Scientist: An aspartate stands out among the leucines and isoleucine along one helix of this site. The target is a Streptomyces 4Fe-4S Wbl-type domain-containing protein, with this sequence: MSRTHPTEPAPDPRFPFPHTTAPTRCRRDPALFDLGFGDLSGDTKKAAHKRLEAARRSCSACPVVTACLRWALVNEPLTAENVFAGTTPGQRRVLRRRLVDRLGPDWVDVLAARDQARRERAEAARYTPLPVAQARIVHLDRELHGPLRLLPQLTAEEQRLNRSRLEAGLKAA

The starting minibinder has 67 residues in four helices: MEEWEQYLDSEEDRRLARMAIDKIAKSVEEGDVEMISWILKEAASTNQPMYEAVNREYQIIRLEKAL

Backbone model:
Amino acid sequence: MSRTHPTEPAPDPRFPFPHTTAPTRCRRDPALFDLGFGDLSGDTKKAAHKRLEAARRSCSACPVVTACLRWALVNEPLTAENVFAGTTPGQRRVLRRRLVDRLGPDWVDVLAARDQARRERAEAARYTPLPVAQARIVHLDRELHGPLRLLPQLTAEEQRLNRSRLEAGLKAA
Amino acid sequence: MEEWEQYLDSEEDRRLARMAIDKIAKSVEEGDVEMISWILKEAASTNQPMYEAVNREYQIIRLEKAL
């Protein structure tokens, strides 16, 4: 792939841009994923948060979300102003630091080798069912945030009691 | 300060969310889906910003493990 401008860096060819035939919000509404667009529109902090959460929710169900994150981590200059895989550039900077800590300075090469191995395994096992654990979490998220949400309205006191229950459960061995 | 902390209203909620996120990270490493599900459900029962913070961090942790 050739470059025509010095200010537009080439993506790493070892990481193809992820594609899916499934409808994606980022193709339908790219402005939702452009953090600079919110600044130009004069968004308040609350409005910017709502846009980010809407993008995050759409990415959590995306069939190529992991490949999308990988691509964005590897291609930092091309993604500096955008939400990818429900992550901001700041969150990705943290993730890159952790990748360096775990995999070393050549973490991109390590990810490229892992990605190639995954492609080879996927070819060999093309009809393997989706993991049950992820399906259960996706189902829970839909229950809590979907249009058929049935959770009752809680009083402030009920919320305080529920905070106490959560804390107690997190502390239990 | 973590990005998610700025969207919570009180230091108590930030502290509780941090506890939940730490437990989620451990539960992801251990494959403890029941603990993850319980944490997410209980966070939702406190308030919507708490659930959003915890779930967003869970999604990042899950994806990071899959890299």
């Amino acid at each position: 792939m050739s470059r025509t401008h010095p200010t537009e860096p080439a993506p790493d060819p070892r990481f193809p841009f992820p594609h899916t035939t499934a409808p994606t919000r980022c193709r339908r509404d790219p402005a939702l994923f452009d953090l600079g667009f919110g600044d130009l529109s004069g968004d308040t902090k609350k409005a910017a948060h709502k846009r980010l959460e809407a993008a995050r929710r759409s990415c959590s169900a995306c069939p190529v979300v992991t490949a999308c994150l990988r691509w964005a981590l590897v291609n930092e200059p091309l993604t500096a102003e955008n939400v990818f895989a429900g992550t901001t550039p700041g969150q990705r900077r943290v993730l890159r630091r952790r990748l360096v800590d775990r995999l070393g300075p050549d973490w991109v090469d390590v990810l490229a080798a892992r990605d190639q191995a995954r492609r080879e395994r996927a070819e060999a096992a093309r009809y393997t069912p989706l993991p049950v654990a992820q399906a259960r979490i996706v189902h829970l998220d839909r229950e809590l945030h979907g249009p058929l949400r049935l959770l009752p309205q809680l009083t402030a006191e009920e919320q305080r009691l529920n905070r106490s229950r959560l804390e107690a459960g997190l502390k239990a061995a | 300060m973590e990005e998610w902390e700025q969207y919570l209203d009180s230091e108590e909620d930030r502290r509780l969310a941090r506890m939940a996120i730490d437990k989620i990270a451990k539960s992801v490493e251990e494959g403890d889906v029941e603990m993850i599900s319980w944490i997410l459900k209980e966070a939702a029962s406190t308030n919507q910003p708490m659930y959003e913070a915890v779930n967003r961090e869970y999604q990042i942790i899950r994806l990071e493990k899959a890299l």

Colleague: Every structure and outcome here is computed, and none comes from measurement. Mutations are always in the binder, and the partners they touch belong to the target.

Scientist: The first step is E34Q with N55D. Glu34 forms a salt bridge with Arg136, and Asn55 hydrogen-bonds to that aspartate, Asp141. What happens?

Colleague: The pair is predicted to be tolerated, ranking about level, so the starting design stays. Gln34 has no steady partner, while Asp55 pairs with target Arg56. One salt bridge may offset the loss of another.

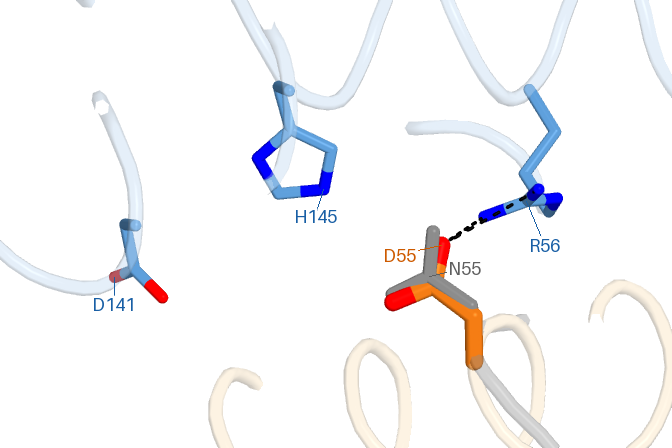
N55D beside target Arg56, Asp141 and His145, with the old side chain gray, the new one orange and target residues blue. In every panel, a dashed line is a polar contact in that particular model; only those that persist from model to model count as bonds in the text.

Scientist: What about A44Y and S45H? Ala44 touches Leu144, and Ser45 touches Asn162, with a backbone hydrogen bond.

Colleague: The ranking is essentially unchanged, and neither is kept. Tyr44 reaches Leu151 instead, and His45 retains the bond, probably because backbone bonding needs no particular side chain.

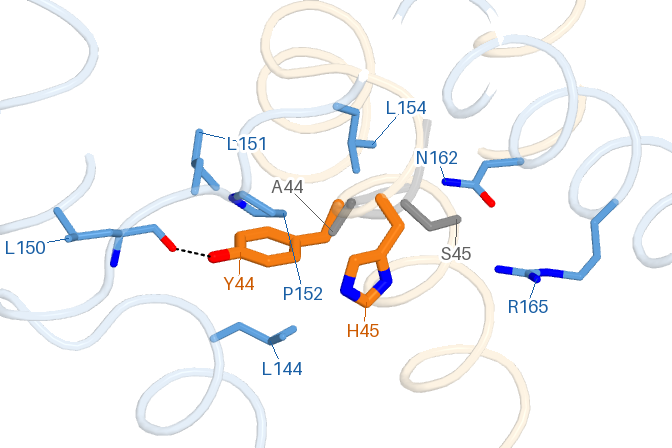
A44Y and S45H near target Leu144, Leu151 and Asn162.

Scientist: Next come L63A and E64Q. Leu63 rests against Val65, Thr66 and Leu69; Glu64 touches Leu95 and pairs with Arg98 and Arg102.

Colleague: This ranks lower, and the binder cannot be placed reliably. Shrinking a hydrophobic side chain or neutralizing an acid beside two arginines could each be responsible.

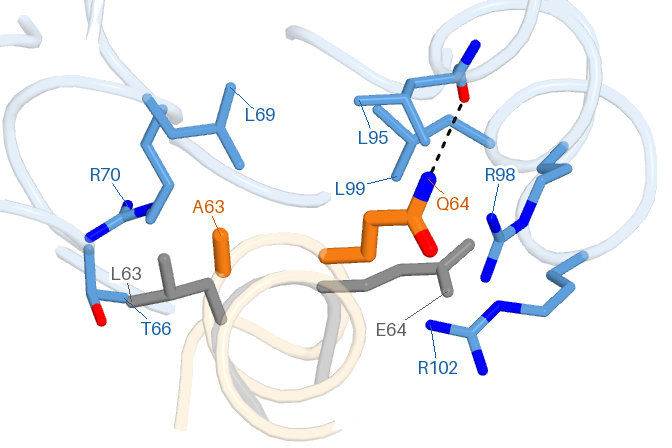
L63A and E64Q near target Leu69, Arg98 and Arg102.

Scientist: And I36L with E52N? Ile36 touches Ile137, while Glu52 lies against the like-charged Glu53.

Colleague: They are predicted to be tolerated, without a gain to carry forward. Asn52 touches Leu148, and Leu36 has no lasting contact. Relief of charge repulsion may balance the lost packing.

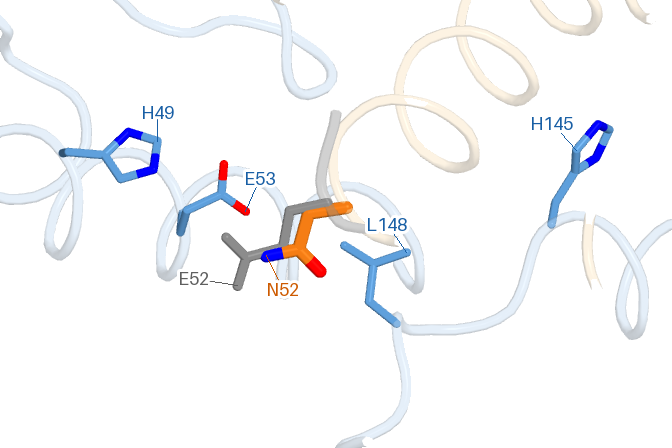
E52N near target Glu53 and Leu148.

Scientist: How do Y7F, R15Y and R56V fare? Tyr7 touches His49, and Arg15 pairs with Glu167. Binder Arg56 pairs with Glu53 and lies against the target's own Arg56.

Colleague: Together they are predicted to be damaging, leaving the binding position uncertain. Removing two salt bridges might contribute, but the three mutations cannot be separated.

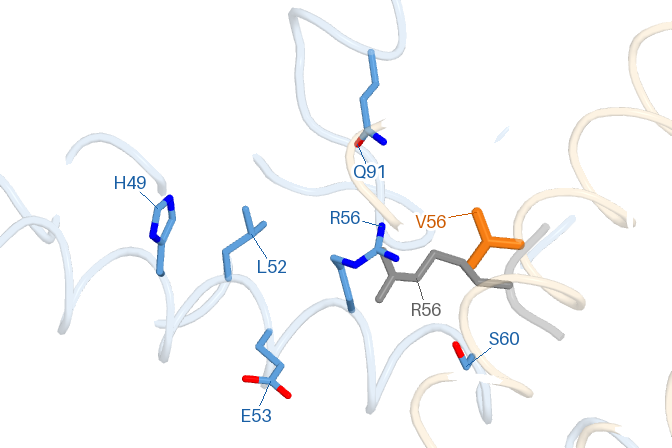
R56V near target Glu53 and Arg56.

Scientist: Then E12P and I60W? Glu12 has no steady partner, and Ile60 sits against Thr87, Gln91 and Leu95.

Colleague: That variant ranks lower. Trp60 touches the same residues, but binder helix 3 loses contacts with Ala133 and Ile137. The bulky ring may shift the binder, or proline may disturb helix 2.

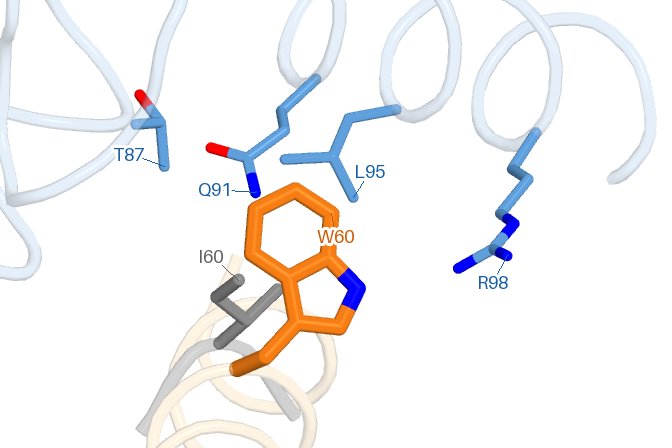
I60W near target Thr87, Gln91 and Leu95.

Scientist: Consider W38Y and S45L. Trp38 covers Leu166 and Gly169, and Ser45 meets Asn162.

Colleague: The rank holds about steady, so the start remains the best design so far. Tyr38 keeps only Gly169, while Leu45 preserves the Asn162 contact and backbone bond. Position 45 appears permissive.

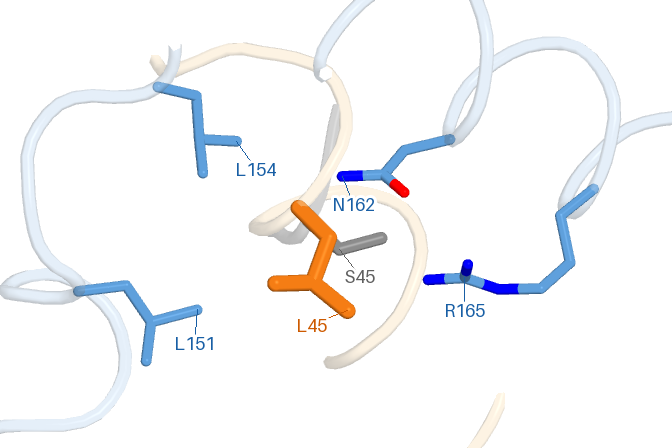
S45L near target Asn162 and Arg165.

Scientist: What of R56S and R62K in helix 4? Binder Arg56 meets target Glu53 and Arg56, and Arg62 hydrogen-bonds to Gln134.

Colleague: This step is predicted to be advantageous and becomes the best design so far. Ser56 still touches target Arg56, and Lys62 lies on Ile137 and forms a salt bridge with Asp141. That pairing, or removing a positive charge beside the target's arginine, may outweigh the lost Glu53 bridge.

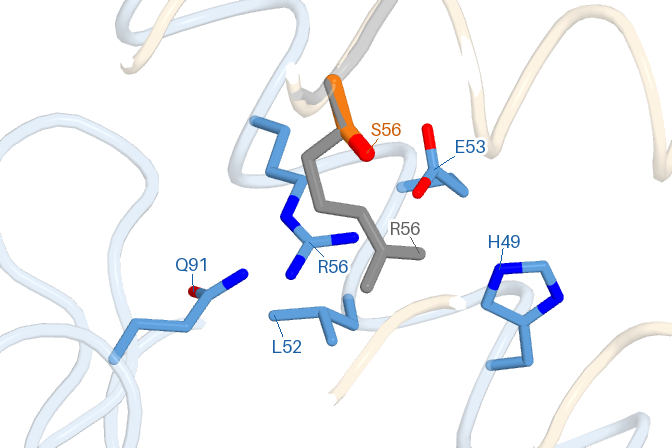
R56S near target Glu53 and Arg56.

Scientist: From there, what do Y7F, Y58F and L67K do? Tyr7 touches Lys45 and His49, and Tyr58 hydrogen-bonds to Asp141. The terminal Leu67 nestles among Leu69, Arg70, Leu73 and Leu99.

Colleague: The design ranks far lower, with no dependable placement. Lysine probably suits that leucine-rich patch poorly, though Phe58 also lacks the hydroxyl for bonding to Asp141.

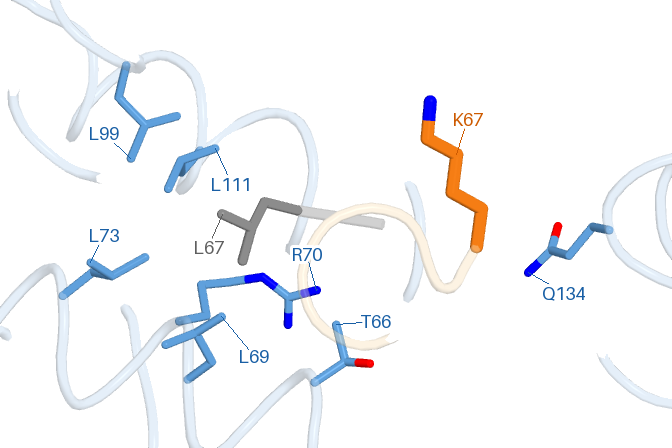
L67K, overlaid on the earlier design's pose, near target Leu69, Leu73 and Leu99.

Scientist: And E3K with K62Y? Glu3 pairs with target Arg56 and touches Gln91; Lys62 meets Ile137 and Asp141.

Colleague: They are predicted to be severely damaging. Lys3 has no steady contact, while Tyr62 hydrogen-bonds to Asp141 and touches His145. Losing two salt bridges is a plausible cause.

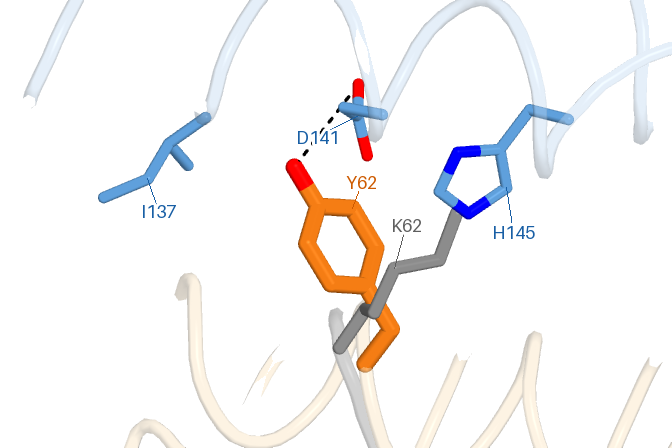
K62Y near target Ile137, Asp141 and His145.

Scientist: Now E42M, T46V and K62R. Glu42 pairs with Arg165 and touches Leu166, Thr46 touches Arg163, and Lys62 again meets Ile137 and Asp141.

Colleague: These rank lower. Met42 keeps the packing without the salt bridge, Val46 adds Asn162, and Arg62 holds Asp141 but loses Ile137. The contacts do not single out a cause.

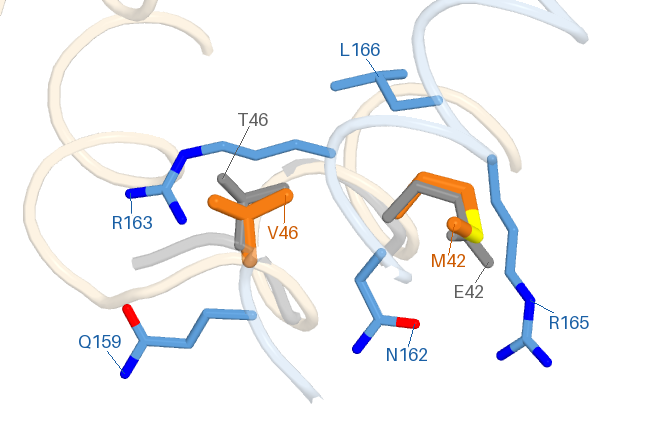
T46V and E42M near target Asn162, Arg163, Arg165 and Leu166.

Scientist: What follows from Y58I and L63A? Tyr58 bonds to Asp141, and Leu63 contacts Val65, Thr66 and Leu69.

Colleague: The result ranks far lower, and no trustworthy arrangement emerges. Both steps containing L63A suffer, suggesting that leucine's bulk matters, although neither isolates it.

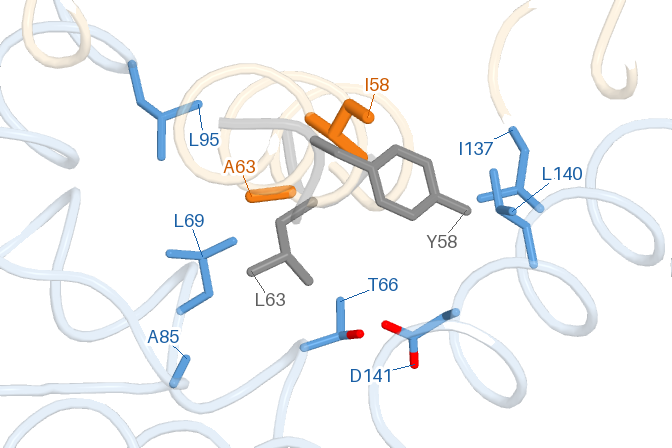
L63A and Y58I near target Thr66, Leu69 and Asp141.

Scientist: How about Q59Y with L63N? Gln59 touches Ser60, and Leu63 occupies that same patch.

Colleague: This is predicted to be strongly damaging. Tyr59 reaches target Arg56, Ala85 and Gly86, bonding to the Ala85 backbone, but Asn63 only grazes Val65 and Leu69. A polar amide is probably a poor substitute on this hydrophobic surface.

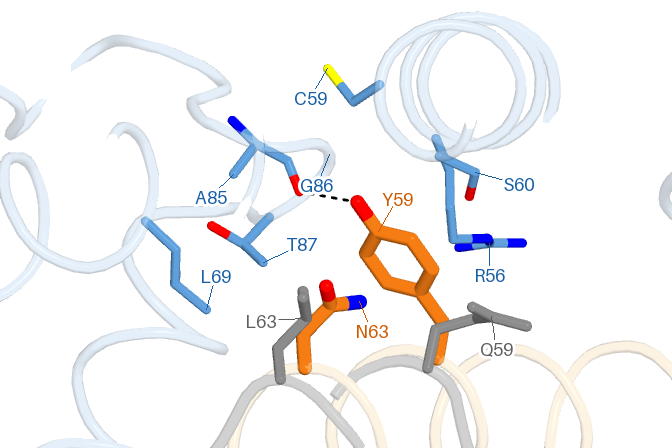
Q59Y and L63N near target Ser60, Leu69 and Ala85.

Scientist: Take L16Y and E64Q. Leu16 lies against Arg163, Leu166 and Glu167; Glu64 touches Leu95 and pairs with Arg98 and Arg102.

Colleague: It ranks lower than the best design so far. Tyr16 gains a hydrogen bond to Glu167 but loses Leu166. Gln64 keeps Leu95 but trades both salt bridges for a hydrogen bond to Arg98. Either loss could matter.

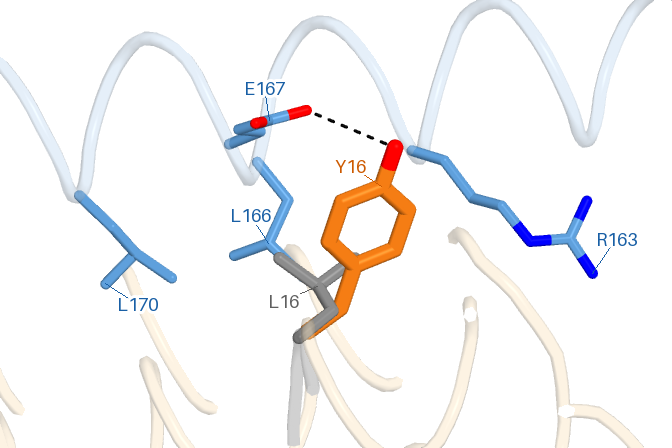
L16Y near target Arg163, Leu166 and Glu167.

Scientist: And G31D with E57Q? Gly31, in a loop, bonds through its backbone to Arg136, and Glu57 just brushes Gln91.

Colleague: The pair ranks higher and is carried forward. Asp31 has no steady partner and Gln57 still only brushes Gln91, so their own contacts do not explain it. Elsewhere, binder Leu40 gains Leu144 and Lys41 pairs with Glu143, perhaps reflecting an adjustment of helix 3.

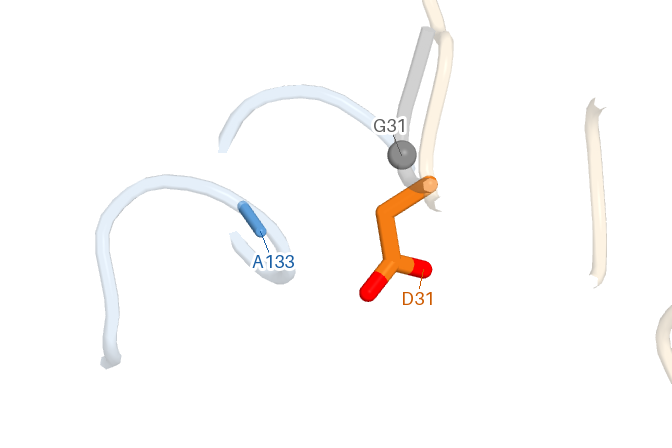
G31D near target Ala133.

Scientist: What about K23Q, E42M and T46I? Lys23 touches Leu170 and bonds to the Ala173 backbone. Glu42 pairs with Arg165 and touches Leu166, while Thr46 meets Asn162 and Arg163.

Colleague: They are predicted to be advantageous, and all three are kept. Gln23 retains Leu170, Met42 spans Asn162, Arg165 and Leu166, and Ile46 adds Leu166 to threonine's contacts. Broader hydrophobic packing may be the reason. E42M also appears in a lower-ranking step, so it cannot take the credit alone.

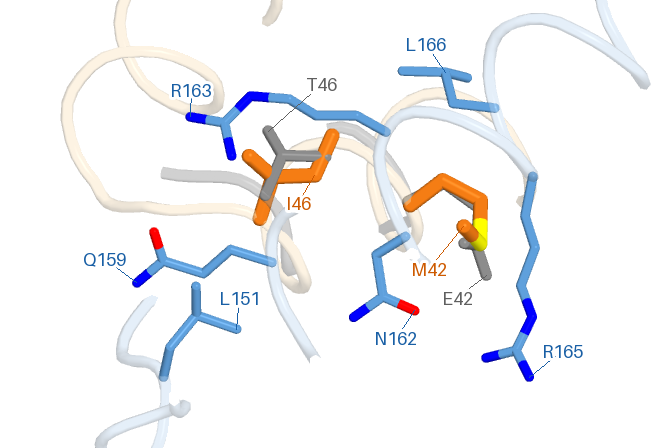
T46I and E42M near target Asn162, Arg163, Arg165 and Leu166.

Scientist: Then Y7S and I46L? Tyr7 touches His49, and Ile46 contacts Asn162, Arg163 and Leu166.

Colleague: That combination ranks lower. Ser7 still touches His49, but Leu46 misses Leu166. Isoleucine's branching may fit better, or the missing aromatic ring at position 7 may matter.

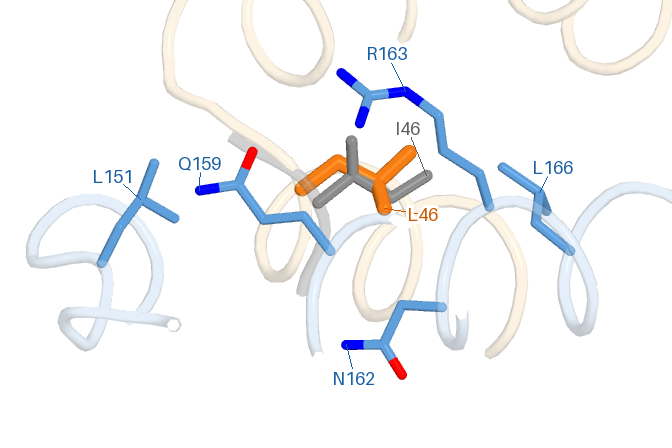
I46L near target Asn162, Arg163 and Leu166.

Scientist: Which design is best overall?

Colleague: The one carrying K23Q, G31D, E42M, T46I, R56S, E57Q and R62K. It ranks far higher than the start, and its predicted interface is confident. Its sequence is: MEEWEQYLDSEEDRRLARMAIDQIAKSVEEDDVEMISWILKMAASINQPMYEAVNSQYQIIKLEKAL

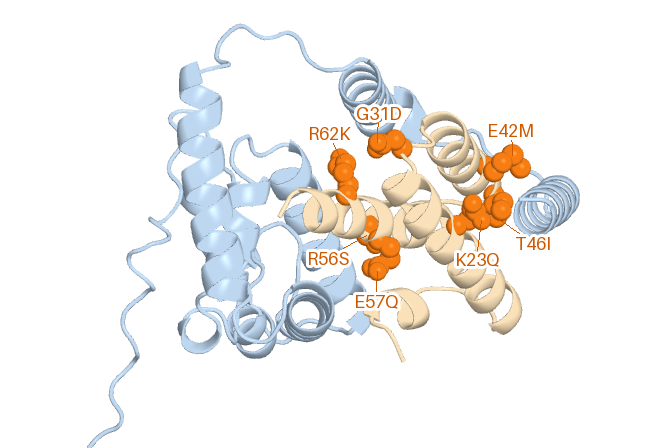
The whole final complex, with the target pale blue, the binder pale orange and side chains that differ from the start as orange spheres.

Scientist: So what does this target want from a binder?

Colleague: The predictions favor hydrophobic coverage of two regions. Binder Ile60, Leu63 and Leu67 supply aliphatic side chains to the surface around target Leu69, Leu95 and Leu99. Binder Leu16, Met19, Trp38, Ile39, Met42 and Ile46 cover the helix bearing target Leu166 and Leu170. Complementary charges surround this packing: acids at binder positions 3 and 64 face target Arg56 and Arg98, and lysines at 41 and 62 face Glu143 and Asp141. A small serine suits binder position 56, while position 45 accepts varied side chains.

Because the mutations come in groups, each preference is an inference. With that limit, the predictions favor avoiding small or polar residues at 63, lysine at 3 or 67, a bulky ring at 60, and loss of charge at 62 or 64.